Q: The target is a DUF2591 domain-containing protein: MTEPIKLNKMRTSELTGAALDWAVAKCEGMSRLDERVTSEGVSWAGDFFQPSKHWSEGGPIIERERISTEWSSLWNCWTARDLRNAAFSFTGPTPLIAAMRCFVASRLGEEVEVPDELA

The starting binder is a nanobody: EVQVVESGGGLVQPGGSLRLSCAASGFTSGFSNLLMGWYRQAPGNQHERVAIILSGDYTFYPDSVKGRFTISRDNAKNTGYLQMNSLKSEDTAVYYCATKDSTAYSEDDTYWGQGTQVTVSS

In silico complex, binder last:
């Protein structure tokens, strides 16, 4: 990376894919010195961190943060709640996406800045 | 107060097209934060989900309409759309738009329109 990364503001409820995974990595304190940002997400030492897609990466966050997930028959989607902030829920097409949105919101709020190439 | 109003229904011949509109107002968050969906019910049948669009633009269509119906939205106009192509007689129903704030938690935070009739007949 030879130029500064331009950031764009996105609503946490709209994060998906690489943008969502990047936001989760920031919440986990992952170092930007090893960070590679691509359309596929953030990698550390050649491994992609994709908690919104891989249970092995998102599941420990769900367990640690005690995030509740629930299926909505009406909306054909998953909802997620952080029990410490019961006033709001987050939705997604999968439980990992819903839960990771919920986690990011708990740490960074309802809006986050993400690299322009991921927006 | 939240209001949801459908329009664009009517009579059309088989193979024809219609575009339904769903105007939403009175919501406390931005329009792009709404979940939006189209549902239909024919007499004697149960309700059927025909199109859903989630925050982040994920969509869902059942097999009965996939490839023929397209849900979309225009955030500048606070309006969602259902483009219905290649209409068949079995598409005849009252079509309802539903909305919900994607971040709201409540058992009954879904708002429904009054319905618009679509009739596919030669």
């Amino acid at each position: 990376m030879t130029e500064p990364i331009k950031l764009n503001k996105m609503r946490t409820s709209e994060l998906t894919g690489a943008a969502l995974d990047w936001a989760v990595a920031k919440c986990e304190g992952m170092s930007r010195l090893d960070e590679r940002v691509t359309s596929e997400g953030v990698s550390w030492a050649g491994d992609f961190f994709q908690p919104s897609k891989h249970w092995s990466e998102g599941g420990p966050i769900i367990e640690r943060e005690r995030i509740s997930t629930e299926w909505s028959s009406l909306w054909n989607c998953w909802t997620a709640r952080d029990l410490r902030n019961a006033a709001f829920s987050f939705t997604g097409p999968t439980p990992l996406i819903a839960a990771m949105r919920c986690f990011v919101a708990s740490r960074l709020g309802e809006e986050v800045e993400v690299p322009d190439e991921l927006a | 107060e939240v209001q949801v109003v459908e329009s664009g229904g009517g009579l059309v011949q088989p193979g024809g097209s219609l575009r339904l509109s769903c105007a939403a107002s009175g919501f406390t968050s931005g329009f792009s934060n709404l979940l939006m969906g189209w549902y239909r019910q024919a007499p004697g049948n149960q309700h059927e989900r025909v199109a859903i669009i989630l925050s982040g633009d994920y969509t869902f269509y059942p097999d009965s309409v996939k490839g023929r119906f397209t849900i979309s939205r225009d955030n500048a106009k606070n309006t969602g759309y259902l483009q219905m192509n290649s209409l068949k007689s079995e598409d005849t129903a009252v079509y309802y738009c539903a909305t919900k704030d994607s971040t709201a938690y409540s058992e009954d935070d879904t708002y429904w329109g009054q319905g618009t009739q679509v009739t596919v007949s030669s």

How does it sit on the target?

A: Every structure and outcome here is inferred from a computational model, not measured. Numbering runs sequentially along each chain, without an antibody scheme.

Target loop residues L74 and W75 nestle among binder L35, Y39, I52, A98, K100, T110 and W112. The binder's CDR1 meets target R11, S13 and E14, CDR2 covers target P93, and CDR3 pairs with the backbone of target S89.

Q: What happens with S32N in CDR1 and Y105M in CDR3?

A: Predicted affinity is essentially unchanged, so the starting design remains the parent, the one that variants are built on. Binder position 32 loses its hydrogen bond to target E14. M105 cannot keep tyrosine's bond to target R81 but lies against R81, A86, A87 and F88, while binder T103 loses its backbone bond to target S89. The new packing may offset these losses.

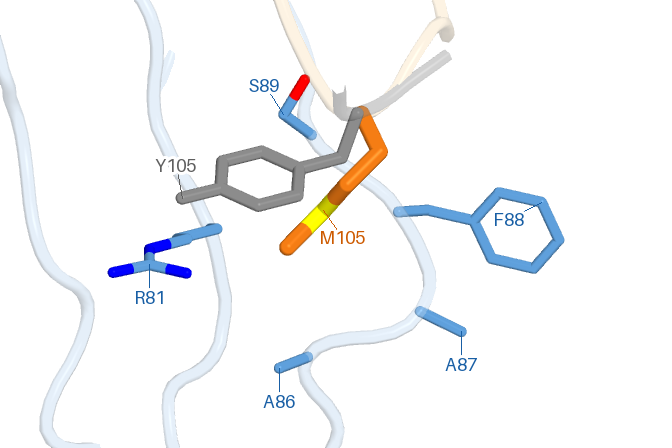
Y105M beside target R81 and A86 to S89, with the old side chain gray, the new one orange and target residues blue. In every panel, a dashed line is a polar contact in that particular model; only those that persist from model to model count as bonds in the text.

Q: And G37M in CDR1 with L54Y in CDR2?

A: The modelled interface deteriorates sharply. In the parent, G37 grazes target W75, and L54 rests on target C77 and P93. The variant cannot be placed reliably, so crowding by either larger side chain is only an inference.

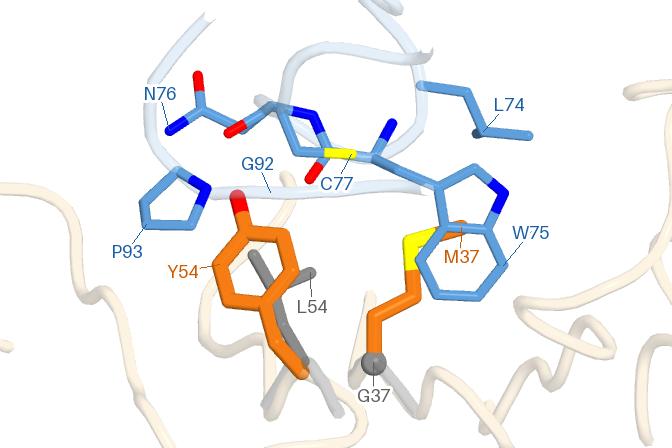
L54Y and G37M overlaid on the parent's pose, near target L74 to C77, G92 and P93.

Q: What about S32T with G56N in CDR2?

A: This pair is predicted to impair binding. The parent's S32 hydrogen-bonds to target E14, and its G56 lies at the fringe of target E14 and R101. With no dependable structure for the variant, neither substitution can be singled out.

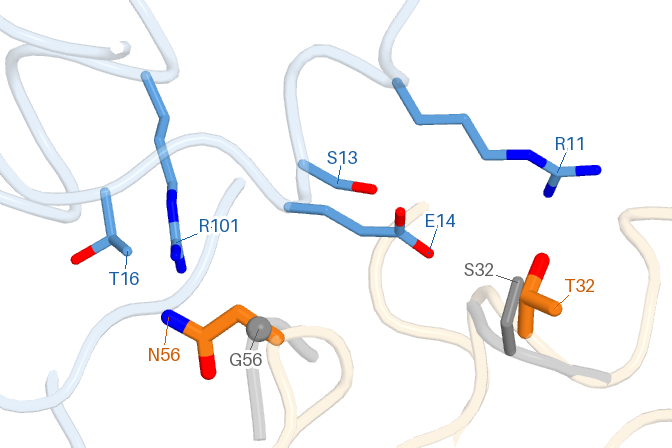
S32T and G56N overlaid on the parent's pose, near target R11, S13, E14 and R101.

Q: How do K100I and T110L, both in CDR3, fare?

A: Predicted affinity decreases greatly. Both original residues press against target W75, and T110 also hydrogen-bonds to it and touches target L74. The variant's placement is uncertain, but leucine lacks threonine's hydroxyl, and either new shape may fit poorly around the tryptophan.

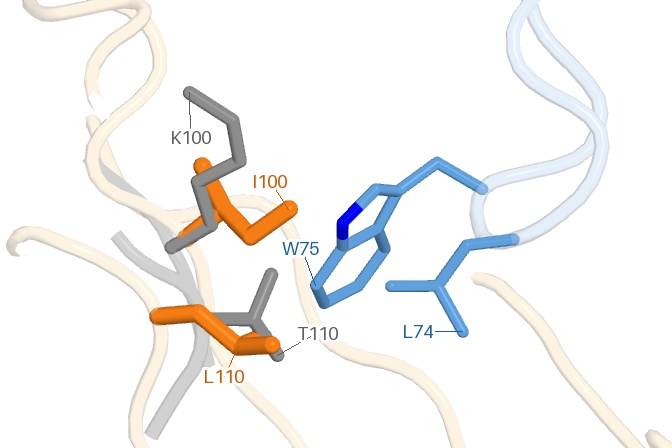
T110L and K100I overlaid on the parent's pose, beside target L74 and W75.

Q: What do I52F and F60Y do in CDR2?

A: The variant is expected to be a weaker binder. In the parent, I52 contacts target W75 and F60 contacts target N76. Both replacements add bulk where space may be tight, though no trustworthy pose confirms this.

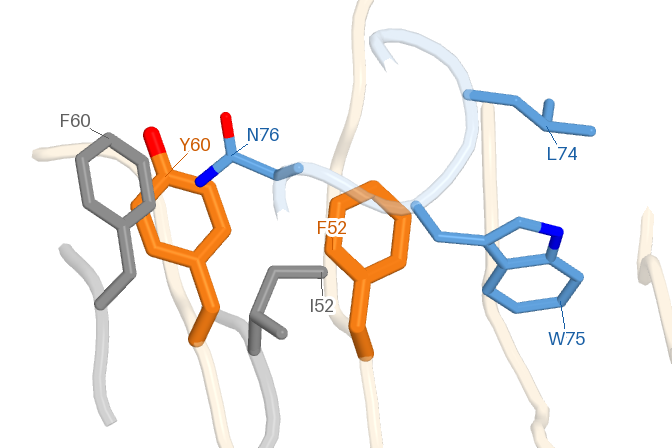
I52F and F60Y with target L74, W75 and N76.

Q: And Y58G in CDR2 with A104I in CDR3?

A: They are predicted to be tolerated, without displacing the parent. Glycine gives up tyrosine's packing against target P93. I104 only brushes target A87 and S89, losing the backbone bond to S89, and binder Y105 loses its bond to target R81. The contacts do not explain why this costs so little.

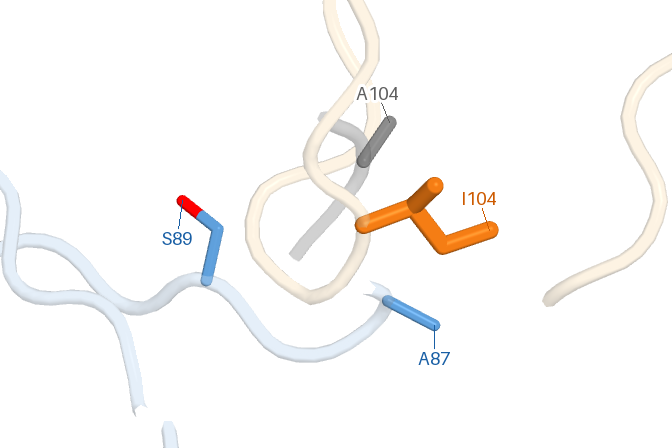
A104I with target A87 and S89.

Q: What about N33Q in CDR1 and T103Y in CDR3?

A: Predicted affinity holds level. Q33 stays against target R11 but drops the hydrogen bond to target S13. Y103 keeps the backbone pairing with target S89, spreads over target S13, F88, F90 and E110, and bonds to the backbone of E110. The added contacts bring no net gain, and neither substitution is kept.

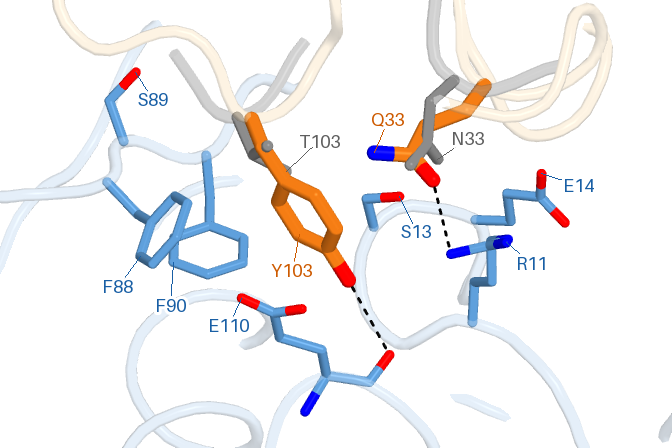
T103Y and N33Q with target R11, S13, F88 to F90 and E110.

Q: How does Y58F do alongside S102T in CDR3?

A: The combination is predicted to be damaging. The parent's Y58 lies on target P93, while its S102 skims target S13 and S89 to T91. The variant has no reliable pose. Since removing the ring at 58 is tolerated in another pair, threonine's extra methyl is a suspect, but it is not isolated.

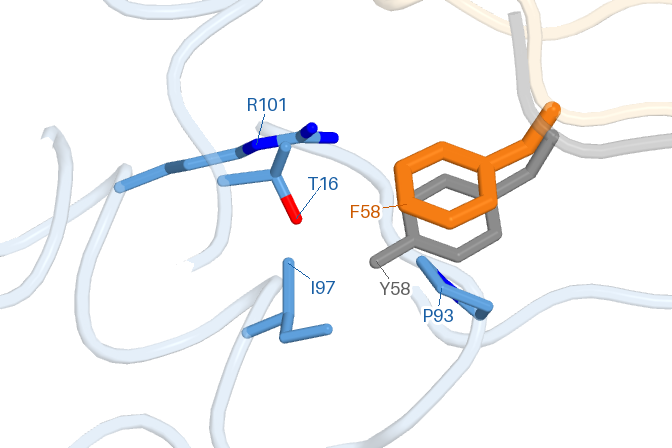
Y58F with target T16, P93, I97 and R101.

Q: Suppose G56N is paired with Y105E?

A: The modelled interface deteriorates, leaving the variant's contacts unclear. Glutamate removes the ring that lies against target R81 and S89, and a charge complementary to arginine does not rescue the pair. G56N, near target E14 and R101, could equally be responsible.

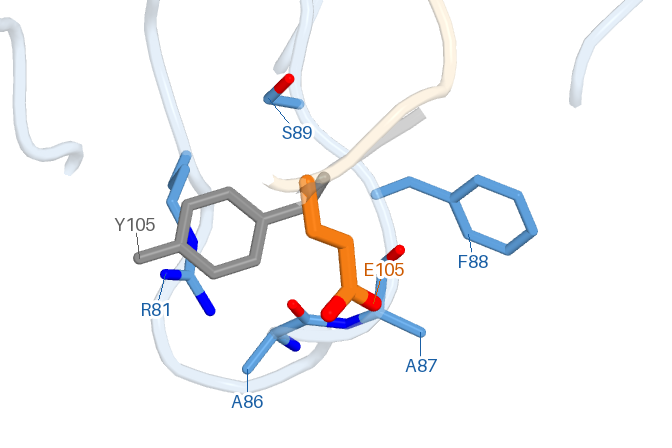
Y105E overlaid on the parent's pose, near target R81 and A86 to S89.

Q: What comes of N33S with G56A?

A: Predicted binding stays about the same, and the parent stands. S33 loses the bond to target S13 and only grazes target R11. A56, like glycine, has just marginal contact with target E14 and R101.

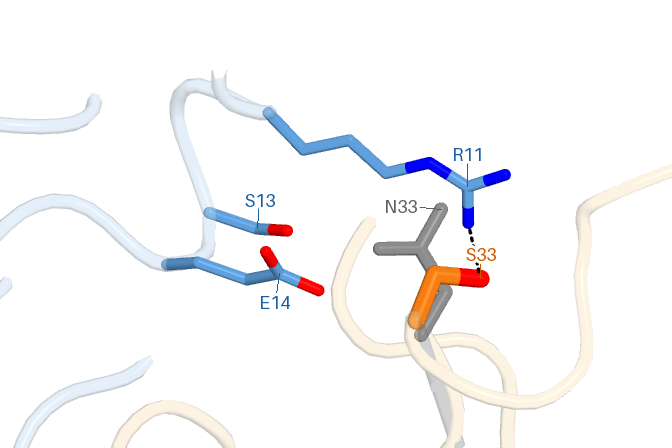
N33S with target R11, S13 and E14.

Q: And Y105F alone?

A: It is predicted to be tolerated, but is not carried forward. Phenylalanine loses the hydrogen bond to target R81 while resting against R81 and A86, which suggests that the hydroxyl is dispensable.

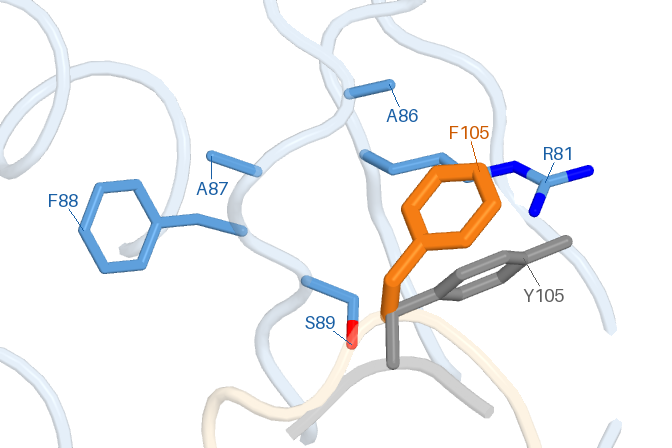
Y105F with target R81 and A86 to S89.

Q: What does G56L do by itself?

A: Predicted affinity hardly moves, so glycine stays. Leucine makes no consistent target contact, and binder N33 loses its bond to target S13. Bulk at 56 therefore seems an unlikely explanation for the G56N variants.

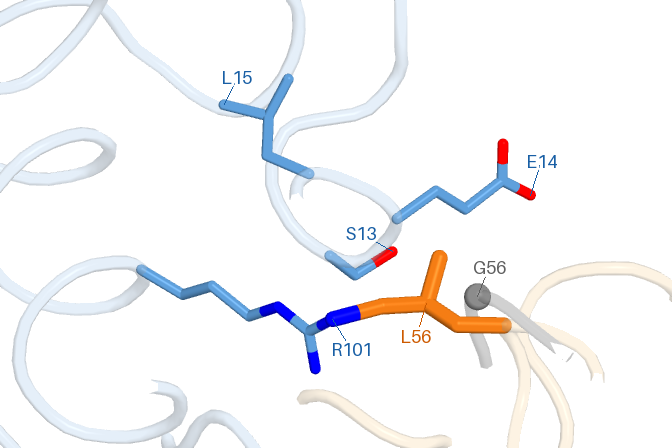
G56L with target S13, E14, L15 and R101.

Q: What about G30A and N33S together in CDR1?

A: Predicted affinity increases, and this variant becomes the parent. A30, like glycine, only brushes target R11. S33 trades asparagine's packing and hydrogen bond for light contact with target R11, S13 and E14, so the contacts do not explain the gain. N33S is neutral alongside G56A, which hints that A30 contributes, perhaps by restricting the loop's flexibility.

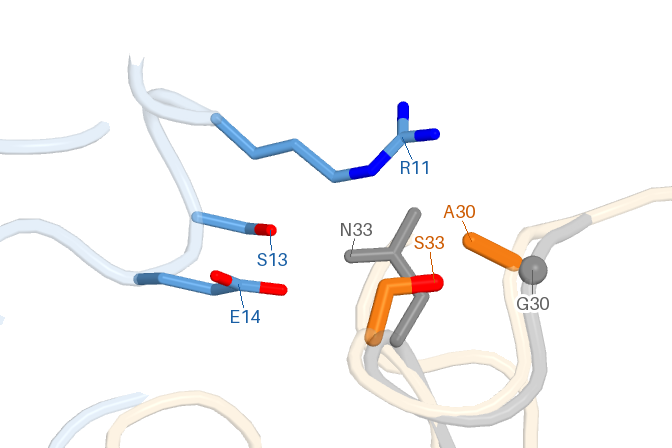
N33S and G30A with target R11, S13 and E14.

Q: How do M36V in CDR1 and E107D in CDR3 compare with that parent?

A: The modelled interface improves greatly, and both are carried forward. Position 36 remains at the margin of target W75. E107 hydrogen-bonds to target S72 and W75, whereas the shorter D107 keeps the S72 bond and settles against target L74.

Elsewhere, binder S33 gains a bond to target E14, and the backbones of binder S55 and Y105 bond to target R101 and R81, respectively, although binder L54 leaves target G92. The binder may be seated better overall, but the credit cannot be divided between the substitutions.

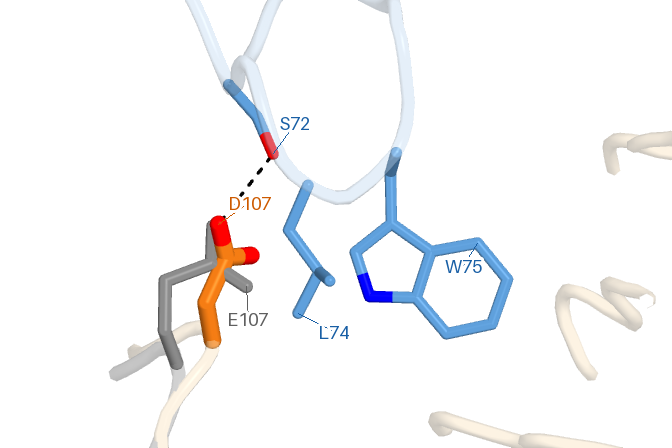
E107D with target S72, L74 and W75.

Q: And L35Y with G37Y in CDR1?

A: This is expected to be a far weaker binder, and it has no well-defined pose. In the parent, L35 sits against target W75 and G37 just reaches it. Both variants that enlarge 37 fare very badly, consistent with glycine leaving room for the tryptophan, though each carries a second substitution.

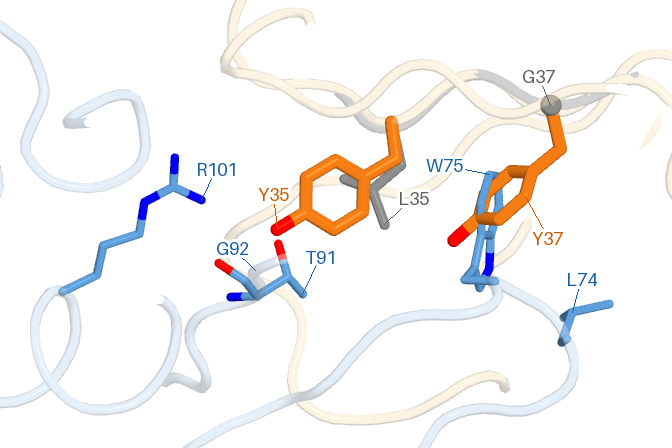
L35Y and G37Y overlaid on the parent's pose, near target L74, W75, T91, G92 and R101.

Q: What happens with K100S and a return to glutamate, D107E?

A: Predicted affinity decreases steeply. S100 still contacts target W75, but E107 loses the bond to target S72 and the packing against target L74. The bonds from binder S33 to target E14 and binder S55 to target R101 vanish, as does binder Y58's contact with target I97. This fits a preference for aspartate at 107, although shortening K100 may also matter.

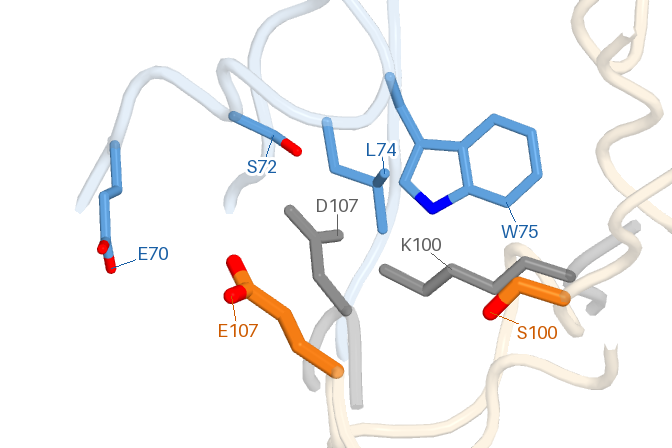
D107E and K100S with target E70, S72, L74 and W75.

Q: What does S55P do in CDR2?

A: It is predicted to improve binding and is kept. Proline gives up serine's bond to the backbone of target S13, rests against target E14 and retains the backbone bond to target R101. Binder S33 gains a bond to target S13, and binder L35 and L54 gain packing with target T91 and G92, respectively. Binder Y105 loses its backbone bond to target R81 and its contact with target A86. Proline's ring may hold CDR2 in a suitable shape.

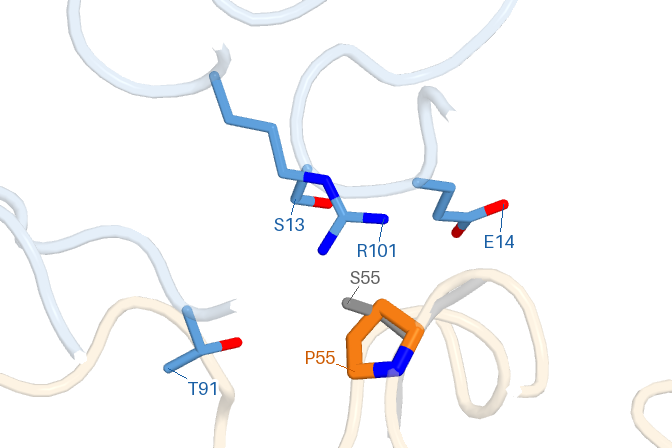
S55P with target S13, E14, T91 and R101.

Q: Which design ranks highest overall?

A: The one carrying G30A, N33S, M36V, S55P and E107D: EVQVVESGGGLVQPGGSLRLSCAASGFTSAFSSLLVGWYRQAPGNQHERVAIILPGDYTFYPDSVKGRFTISRDNAKNTGYLQMNSLKSEDTAVYYCATKDSTAYSDDDTYWGQGTQVTVSS

Its interface is confidently modelled, and its predicted affinity is far above that of the starting design.

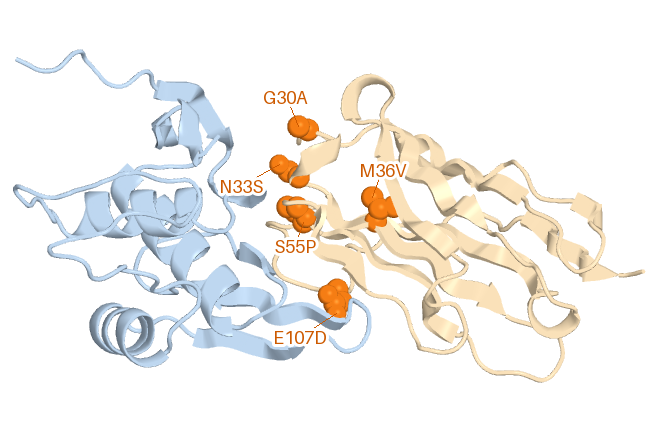
The whole final complex, with the target pale blue, the binder pale orange and side chains that differ from the start as orange spheres.

Q: So what does this target want from a binder?

A: The predictions favor a snug, largely nonpolar pocket for target L74 and W75, built from binder L35, Y39, I52, A98, K100, T110 and W112, with Y39 and T110 also supplying hydrogen bonds. At its rim, they favor arginine at binder 49 for target S73 and N76, and a short acid at binder 107 for target S72, paired with valine at binder 36.

Near target R11 to E14, they favor a binder with alanine at 30, small hydrogen-bonding serines at 32 and 33, and proline at 55. Binder L54 covers target P93, and the CDR3 backbone pairs with target S89. Binder 105 accepts tyrosine, phenylalanine or methionine against target R81.

Although the evidence comes from paired substitutions, the predictions argue against asparagine at binder 56, against replacing K100 and T110 with branched hydrophobic residues, and against added bulk at 35, 37 or 52, around target W75.